# Reading side-chain changes in a nanobody against a RusA endonuclease

The target, a RusA family crossover junction endodeoxyribonuclease from Bacillales: MHKLFIPIVPMGAVRTTQKQKFVDERAKRYFTYKQHIALLAKQHIKMPSANPILADITFYMPIPNSWSQKKKERYNGAIHKSKPDIDNLIKGLFDSLNKIAWKDDNQVYEVHSKKIYSFNPGIGVEIWESEEEY

The starting binder, a 119-residue nanobody (VHH): QVQLQESGGGLVQAGGSLRLSCAASGYTRSINVMAWYRQAPGKEREFVAAIFRGVGTLYADSVKGRFTISRDNAKNTVYLQMNSLKPEDTAVYYCAAIKYGSGKDPDYWGQGTQVTVSS

Computed backbone of the complex, before any changes:
């Protein structure tokens, strides 16, 4: 079992064409995001797992700066009901961990995920391996 | 293509400081991450620090608080300031670069610079 906290504001996957990755600022931010997570994860995960994987994920989304302090405090830990879509957030994380935490995304057989507001934005992820005899 | 050239290695007493430099040349616009790795005798090459094109930095736990990575964009140069050096910091230090859209391993490596910390 690996437990990580990734202190990076969660970002959804960005679809890129091969020829525009160096001029599209959102694509550049997405590649930076993926490489940052990969380097952080490699400090804690020495070898990709070949086993079936359960991933338990919490996306800690930033509280808007424009909100009043009272609203910010009320919403810390509350359900996040805005963009980015949680499926896009999961894809962005899996793209980042592929070949780091596991050899292939198809090894992930079960995902638990939630998206909440937090004063401390980031991604909490727990990676549980099952024995292959399943 | 991108070429990386390290400098600033040498011999220093424990507790001392060194500053490593890595000058990048060629098509550096393709580079997203500049990093330092090190390899001690008999050990695998290990991550030390990285600086991302944005404002992000990342450090290995063994060097946090002692080492600082920084960048001078005008000179296309990345620095590693190493303070409070210990004998276990003795290694060949490598500059590395990772392209946008590449895999998760470095695309380019420098030749390395020796750092030796005497007790």
């Amino acid at each position: 079992m690996h437990k990580l906290f990734i202190p990076i504001v969660p970002m959804g996957a960005v679809r890129t064409t091969q020829k525009q990755k160096f001029v599209d600022e959102r694509a550049k931010r997405y590649f930076t995001y993926k490489q940052h997570i990969a380097l952080l994860a490699k400090q804690h995960i020495k070898m990709p797992s070949a086993n079936p994987i359960l991933a338990d994920i919490t996306f800690y989304m930033p509280i808007p700066n424009s909100w009043s302090q009272k609203k910010k405090e009320r919403y810390n830990g509350a359900i996040h009901k805005s963009k980015p879509d949680i499926d896009n957030l999961i894809k962005g994380l899996f793209d980042s961990l592929n070949k780091i935490a596991w050899k292939d995304d198809n090894q992930v057989y079960e995902v638990h995920s939630k998206k909440i507001y937090s004063f401390n934005p980031g991604i909490g992820v727990e990676i549980w391996e099952s024995e292959e005899e399943y | 293509q991108v070429q990386l050239q390290e400098s600033g290695g040498g011999l220093v007493q424990a507790g001392g400081s060194l500053r490593l430099s890595c000058a990048a040349s060629g098509y550096t616009r393709s580079i997203n991450v500049m990093a330092w790795y090190r390899q001690a005798p008999g050990k695998e090459r290990e991550f030390v620090a990285a600086i991302f094109r944005g404002v992000g930095t990342l450090y290995a736990d063994s060097v946090k608080g002692r080492f600082t990575i920084s960048r001078d964009n005008a000179k296309n140069t990345v620095y590693l300031q190493m303070n409070s050096l210990k004998p276990e910091d003795t290694a060949v230090y490598y500059c590395a670069a990772i392209k946008y859209g590449s895999g998760k391993d470095p695309d380019y490596w420098g030749q390395g610079t020796q750092v030796t910390v005497s007790s």

The site is mainly helical and runs from target K28 to H44. It offers polar groups at T32, Q35 and H36, hydrophobic surface at F31, A38, L39 and L40, and a positive charge at K42. The starting binder meets it with its three CDR loops and framework residue F47.

Every structure and binding outcome here is computed, and none has been measured. Numbering is sequential along each chain and follows no antibody scheme. All changes are in the binder, and each variant is built on and compared with the template, the best design so far.

## 1. N32G

Should I worry that N32G might wreck binding?

Prediction: No, it should enhance binding greatly.

In CDR1, N32 hydrogen-bonds to and packs against target T32 and Q35, whereas glycine only grazes T32. Binder G103 gains a backbone hydrogen bond to target Q35 as binder K99 loses its own, and binder F52 leaves target T32. Removing the side chain may let the loops settle more comfortably against the helix. This variant becomes the template.

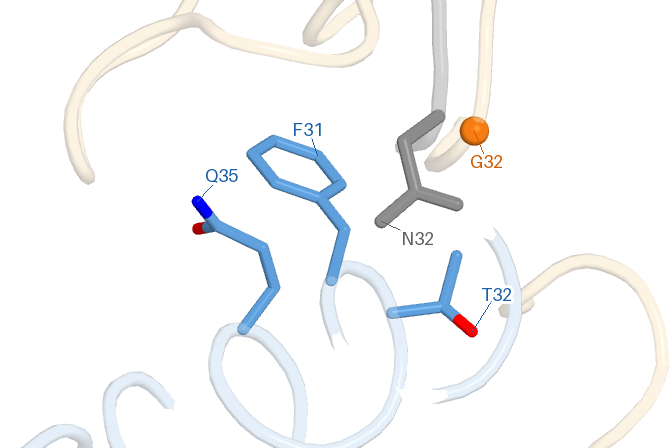
N32G beside target F31, T32 and Q35, with the old side chain in gray, the new residue in orange and target residues in blue. Dashes in these pictures mark polar contacts in a single prediction; the text follows the consensus of the predictions, so the two can differ.

## 2. T57P

Does the T57P variant weaken or strengthen association with the target?

Prediction: It does neither to any clear degree.

Threonine and proline at this CDR2 position both just brush target H36. Binder F52 regains contact with target T32, without evident benefit. The template keeps T57.

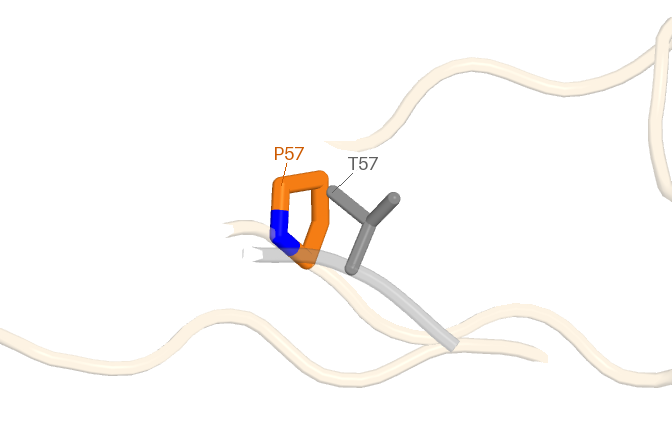
T57P, with no target residue near enough to be drawn.

## 3. I98L and G101T

Should I prioritize I98L with G101T when choosing binders to make?

Prediction: No, deprioritize the pair; modelled binding falls.

In CDR3, I98 rests against target F31 and Q35, while leucine keeps only Q35. G101 skims target K21 and F31, while threonine packs against target F22. Binder Y100 loses target F22 and F31, and binder R53 comes close to the like charge of target K28. Lost aromatic packing and repulsion may outweigh the gains, but neither change can be blamed alone. Both are dropped.

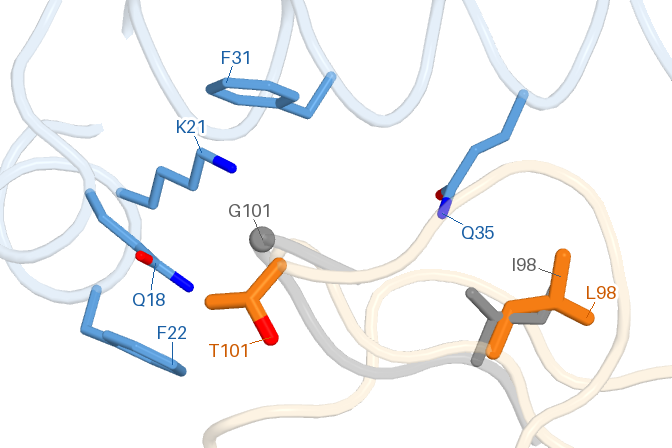
I98L and G101T with target Q18, K21, F22, F31 and Q35.

## 4. G101R

Does G101R weaken or strengthen binding to the target?

Prediction: It is expected to weaken it.

Glycine lies lightly against target K21 and F31, and arginine makes only glancing contact with target F31 and Q35. The contacts do not explain the loss, though CDR3 may need glycine's backbone freedom here. G101 stays.

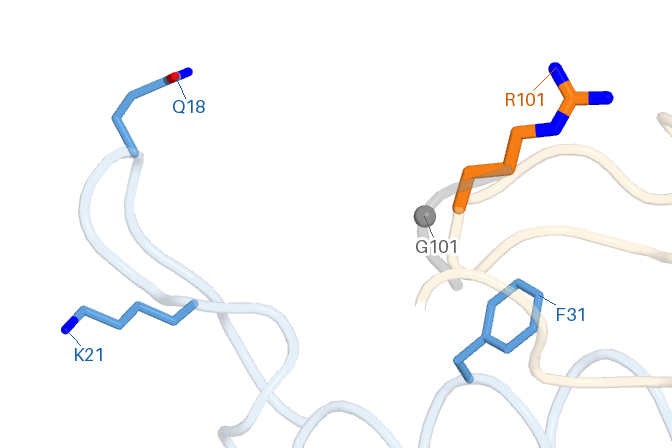
G101R near target Q18, K21 and F31.

## 5. G32D

What's the verdict on G32D?

Prediction: Unfavourable, with weaker computed binding.

Aspartate packs against and hydrogen-bonds to target T32, which glycine hardly reaches. Binder F52 also gains that residue, while binder I98 loses target Q35. As with asparagine, more contact here accompanies a poorer result, suggesting that a side chain gets in the way. The template keeps G32.

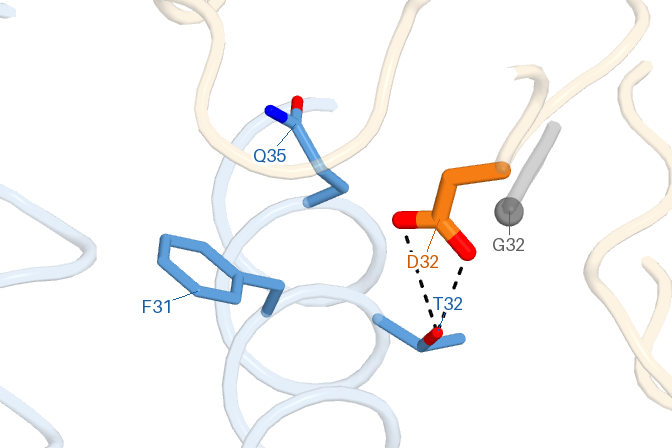
G32D beside target F31, T32 and Q35.

## 6. K104N

I'm worried K104N might wreck binding. Should I be?

Prediction: No, it seems to leave modelled binding alone.

In CDR3, K104 lies against target A38, S96 and I100, hydrogen-bonds to the backbone of target D95 and N98, and makes a backbone hydrogen bond to target K42. The shorter asparagine stays on the target helix, touching A38 and L39 and bonding to K42. Lysine's long reach therefore looks replaceable. The template is unchanged.

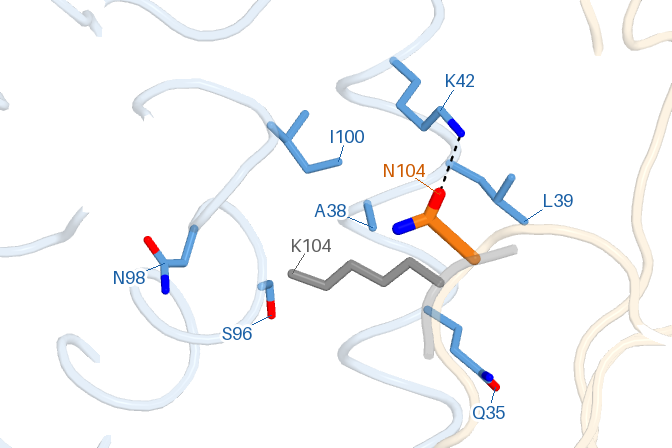
K104N among target residues including A38, L39, K42, S96, N98 and I100.

## 7. F52T

Does the F52T variant weaken or strengthen the binder's association with the target?

Prediction: It is expected to weaken it severely.

The ring of F52 in CDR2 spans target Q35, H36 and L39. With threonine, no reliable bound arrangement emerges. A small polar side chain probably cannot cover this central stretch of helix. F52 stays.

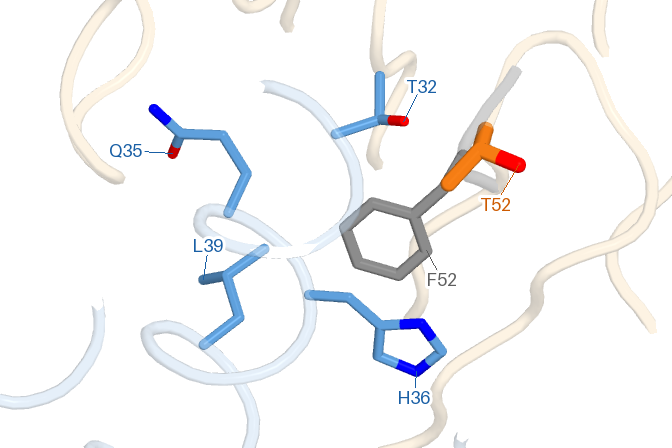
F52T laid onto the earlier design's pose, with target T32, Q35, H36 and L39.

## 8. T57Y

Does T57Y deserve priority among the binders to make?

Prediction: No, move it down; computed binding falls.

Threonine's faint contact with target H36 becomes a backbone hydrogen bond, but the tyrosine ring finds nothing to pack against. These contacts leave the decline unexplained. The change is not kept.

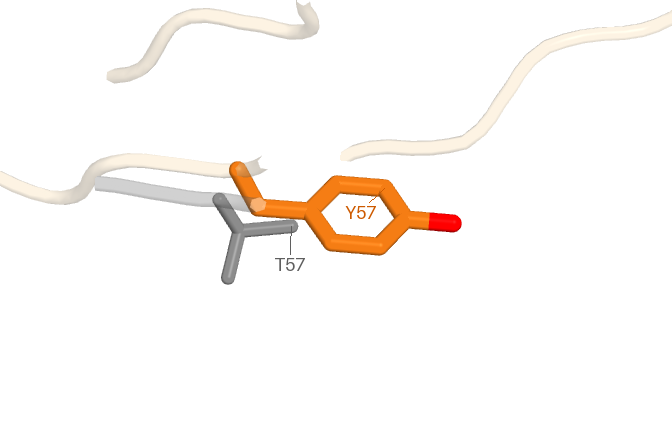
T57Y, with no target residue within drawing distance.

## 9. R53T and K104T

Do R53T and K104T together weaken or strengthen binding?

Prediction: They should strengthen it.

In CDR2, position 53 keeps its backbone hydrogen bond to target T32. Binder T104 gives up lysine's distant contacts to sit against target A38, L39 and K42, hydrogen-bonding to K42. Binder V55 gains packing with target Y33 and H36, and binder T57 gains a backbone hydrogen bond to that histidine.

Shedding positive charge near a helix bearing target K28, R29 and K42 may help, although K104N also removes a charge without benefit. Neither change is tested alone, so the credit belongs to the pair. Both enter the template.

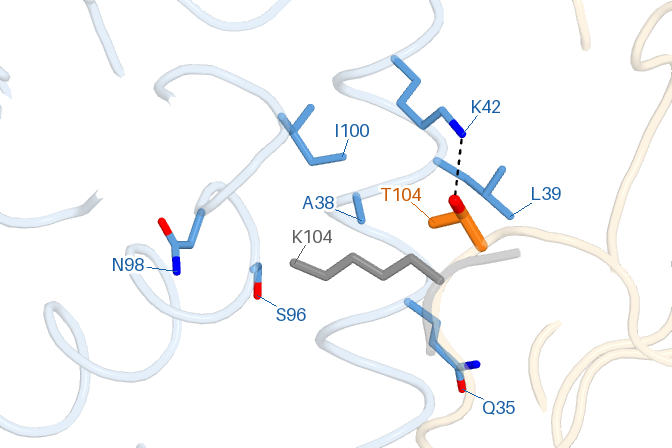
K104T with target residues including A38, L39, K42, S96 and I100.

## 10. L58W

What's the verdict on L58W?

Prediction: Very unfavourable, with far weaker modelled binding.

L58 in CDR2 fits against target L39, L40 and Q43, matching leucine to a largely aliphatic patch. The tryptophan variant cannot be placed on the target with confidence, plausibly because its rigid rings are too bulky. L58 stays.

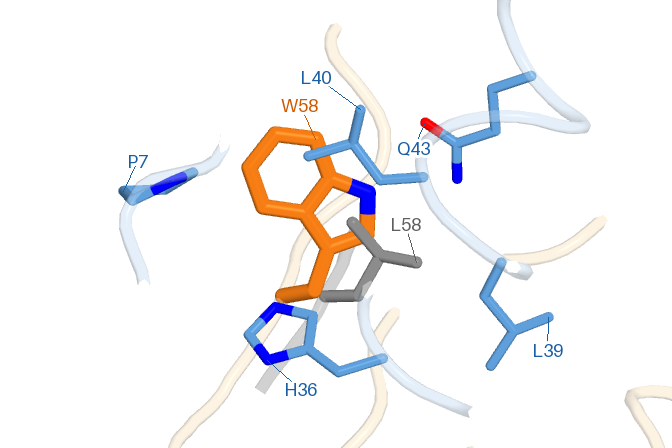
L58W near target P7, H36, L39, L40 and Q43.

## 11. G103M

Is there reason to fear that G103M wrecks binding?

Prediction: Yes, binding is expected to worsen sharply.

G103 brings the CDR3 backbone close enough to hydrogen-bond to target Q35. Methionine yields no dependable complex, so that approach may require glycine's small size or flexibility. The template keeps G103.

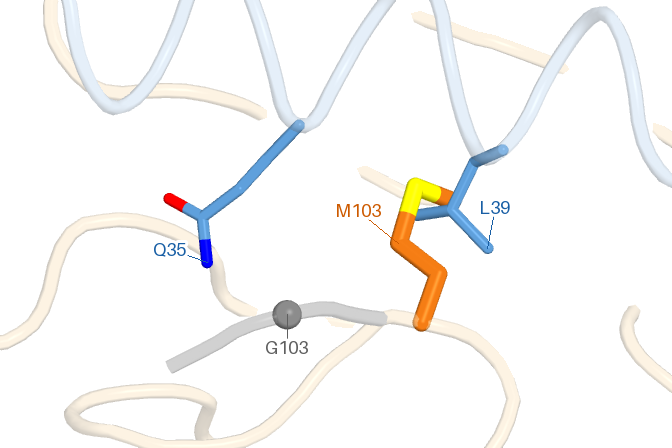
G103M laid onto the earlier design's pose, beside target Q35 and L39.

## 12. S30Y and G32R

Does the variant with S30Y and G32R weaken or strengthen association?

Prediction: It should weaken it greatly.

In CDR1, S30 has no consistent target contact and G32 only grazes target T32. The variant's position on the target is uncertain. Crowding by arginine would fit the results for asparagine and aspartate at binder position 32, but S30Y may also contribute. Neither is kept.

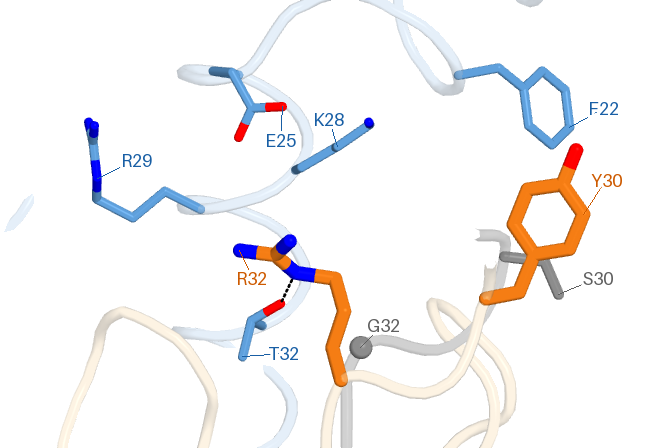
S30Y and G32R with target F22, E25, K28, R29 and T32.

## 13. G101H and T104Y

Should I prioritize a binder carrying G101H and T104Y?

Prediction: No, deprioritize it; expected binding falls.

Histidine trades glycine's backbone hydrogen bond to target Q35, present in this template, for packing against target K21, F22 and F31. Tyrosine keeps threonine's packing and reaches target I100, but loses the hydrogen bond to target K42. Binder V55 also leaves target T32, Y33 and H36. Extra bulk in CDR3 may unseat part of CDR2, though the two changes cannot be separated. Both are dropped.

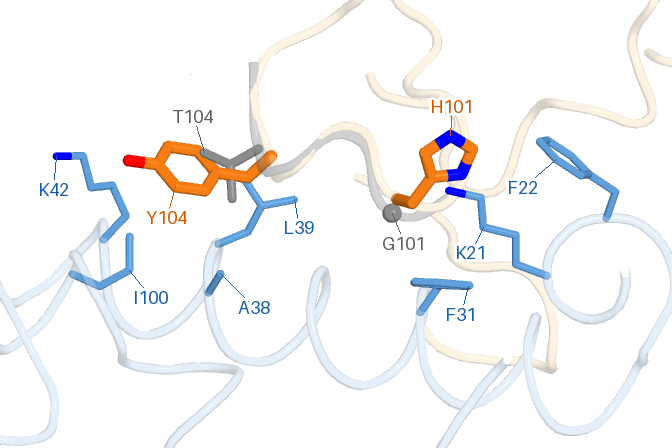
G101H and T104Y with target K21, F22, F31, A38, L39, K42 and I100.

## 14. L58Y and Y100W

Do L58Y and Y100W together weaken or strengthen binding?

Prediction: They weaken computed binding drastically.

Binder L58 meets target L39, L40 and Q43 at one end of the site, and binder Y100 meets target K28, F31 and T32 at the other. Enlarging both leaves no trustworthy model of the complex. L58W makes position 58 a suspect, but the effect of Y100W alone is unknown. The template stands.

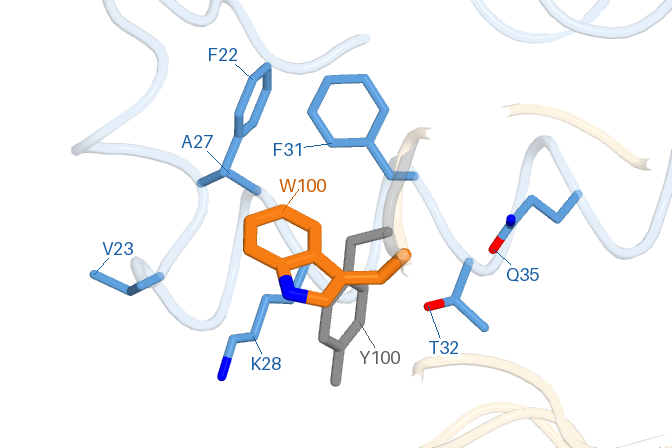
Y100W with target residues including F22, K28, F31, T32 and Q35.

## 15. T57P

What's the verdict on T57P in the current template?

Prediction: Favourable, as modelled binding improves.

Proline keeps threonine's backbone hydrogen bond to target H36, and binder G56 gains one to the same residue. Binder V55 reaches target I8 and binder F52 regains target T32, while binder G101 loses its bond to target Q35.

The same change is neutral in variant 2, before R53T and K104T. Proline's rigidity may pay off only once CDR2 already lies against target H36. T57P joins the template.

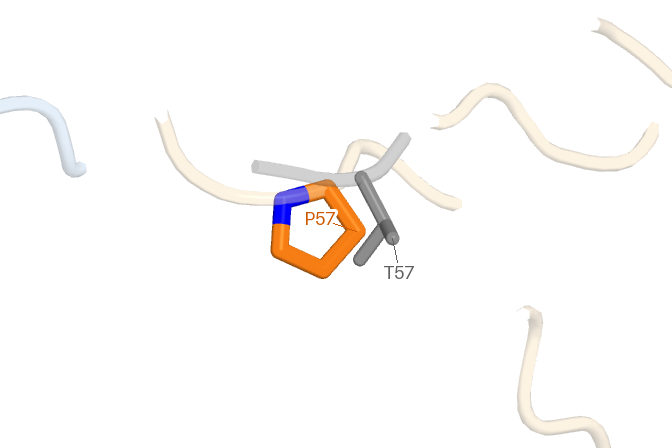
T57P, with no target residue close enough to appear.

## 16. I98Y

Should I be worried about what I98Y does to binding?

Prediction: Yes, binding is expected to worsen.

Isoleucine now only skims target Q35 and L39, while tyrosine packs against both. However, binder T53 and G56 lose their backbone hydrogen bonds to target T32 and H36, and binder V55 loses target Y33. The local gain seems to cost CDR2 its fit. I98 stays.

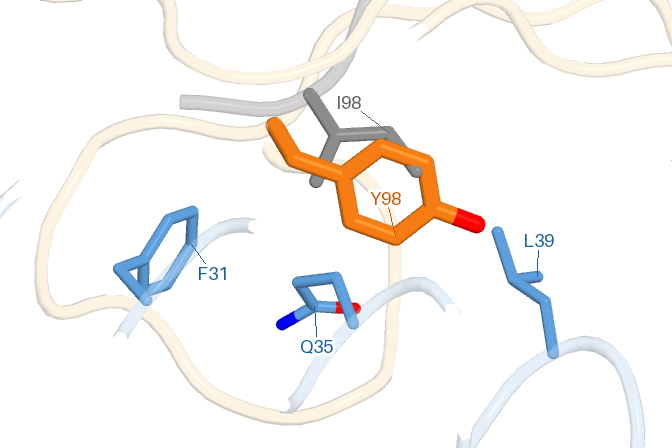
I98Y beside target F31, Q35 and L39.

## 17. L58F

Does the L58F variant weaken or strengthen association with the target?

Prediction: It is expected to weaken it greatly.

Phenylalanine keeps leucine's contacts with target H36, L39 and L40 and adds Q43. Yet binder T53 loses its backbone hydrogen bond to target T32, and binder V55 leaves target Y33 and H36. An aromatic ring here may prop CDR2 away from the helix, consistent with the tryptophan and tyrosine variants. L58 is retained.

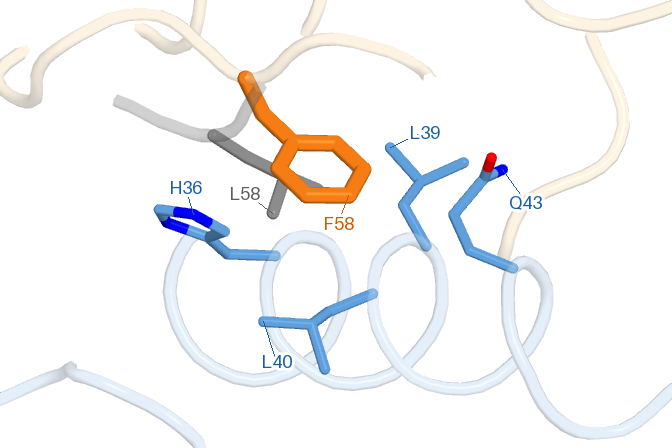
L58F with target H36, L39, L40 and Q43.

## What this target wants from a binder

The best design carries N32G, R53T, T57P and K104T. It is predicted to bind far better than the start, with a confidently modelled interface.

Its sequence: QVQLQESGGGLVQAGGSLRLSCAASGYTRSIGVMAWYRQAPGKEREFVAAIFTGVGPLYADSVKGRFTISRDNAKNTVYLQMNSLKPEDTAVYYCAAIKYGSGTDPDYWGQGTQVTVSS

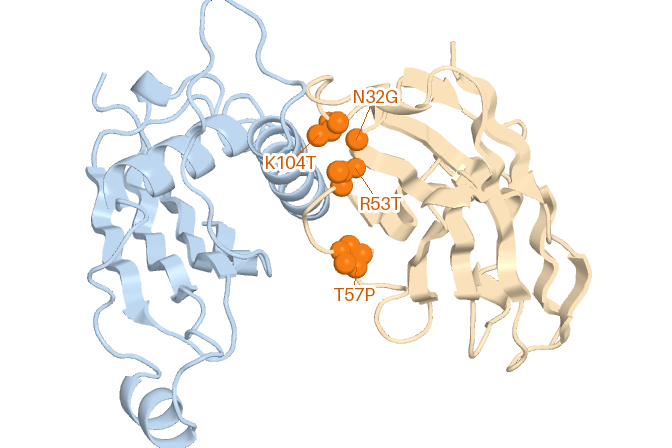
The whole final complex, with the target in pale blue, the binder in pale orange and side chains that differ from the start as orange spheres.

The predictions favour a binder that lies close along the target helix. In CDR2, they favour aromatic F52 across target T32, Q35, H36 and L39, and aliphatic L58 against target H36, L39 and L40. Binder V55 adds compact hydrophobic packing, while the backbones of binder T53, G56 and P57 hydrogen-bond to target T32 or H36. Proline at 57 is favoured in the presence of binder T53 and T104.

In CDR3, the favoured design lays aromatic Y100 against target K28, F31 and T32, and offers the backbones of binder K99 and G103 to target Q35. Target K42 receives a hydrogen bond from the binder's small, polar T104 and a salt bridge from its acidic D105, although no variant tests that bridge.

The predictions also favour glycine at binder positions 32, 101 and 103, and keeping isoleucine at 98. They argue against shrinking F52 to threonine and against aromatic rings at 57, 58 or 98. Above all, they discourage bulk that gains a local contact while loosening the fit of CDR2 on the helix.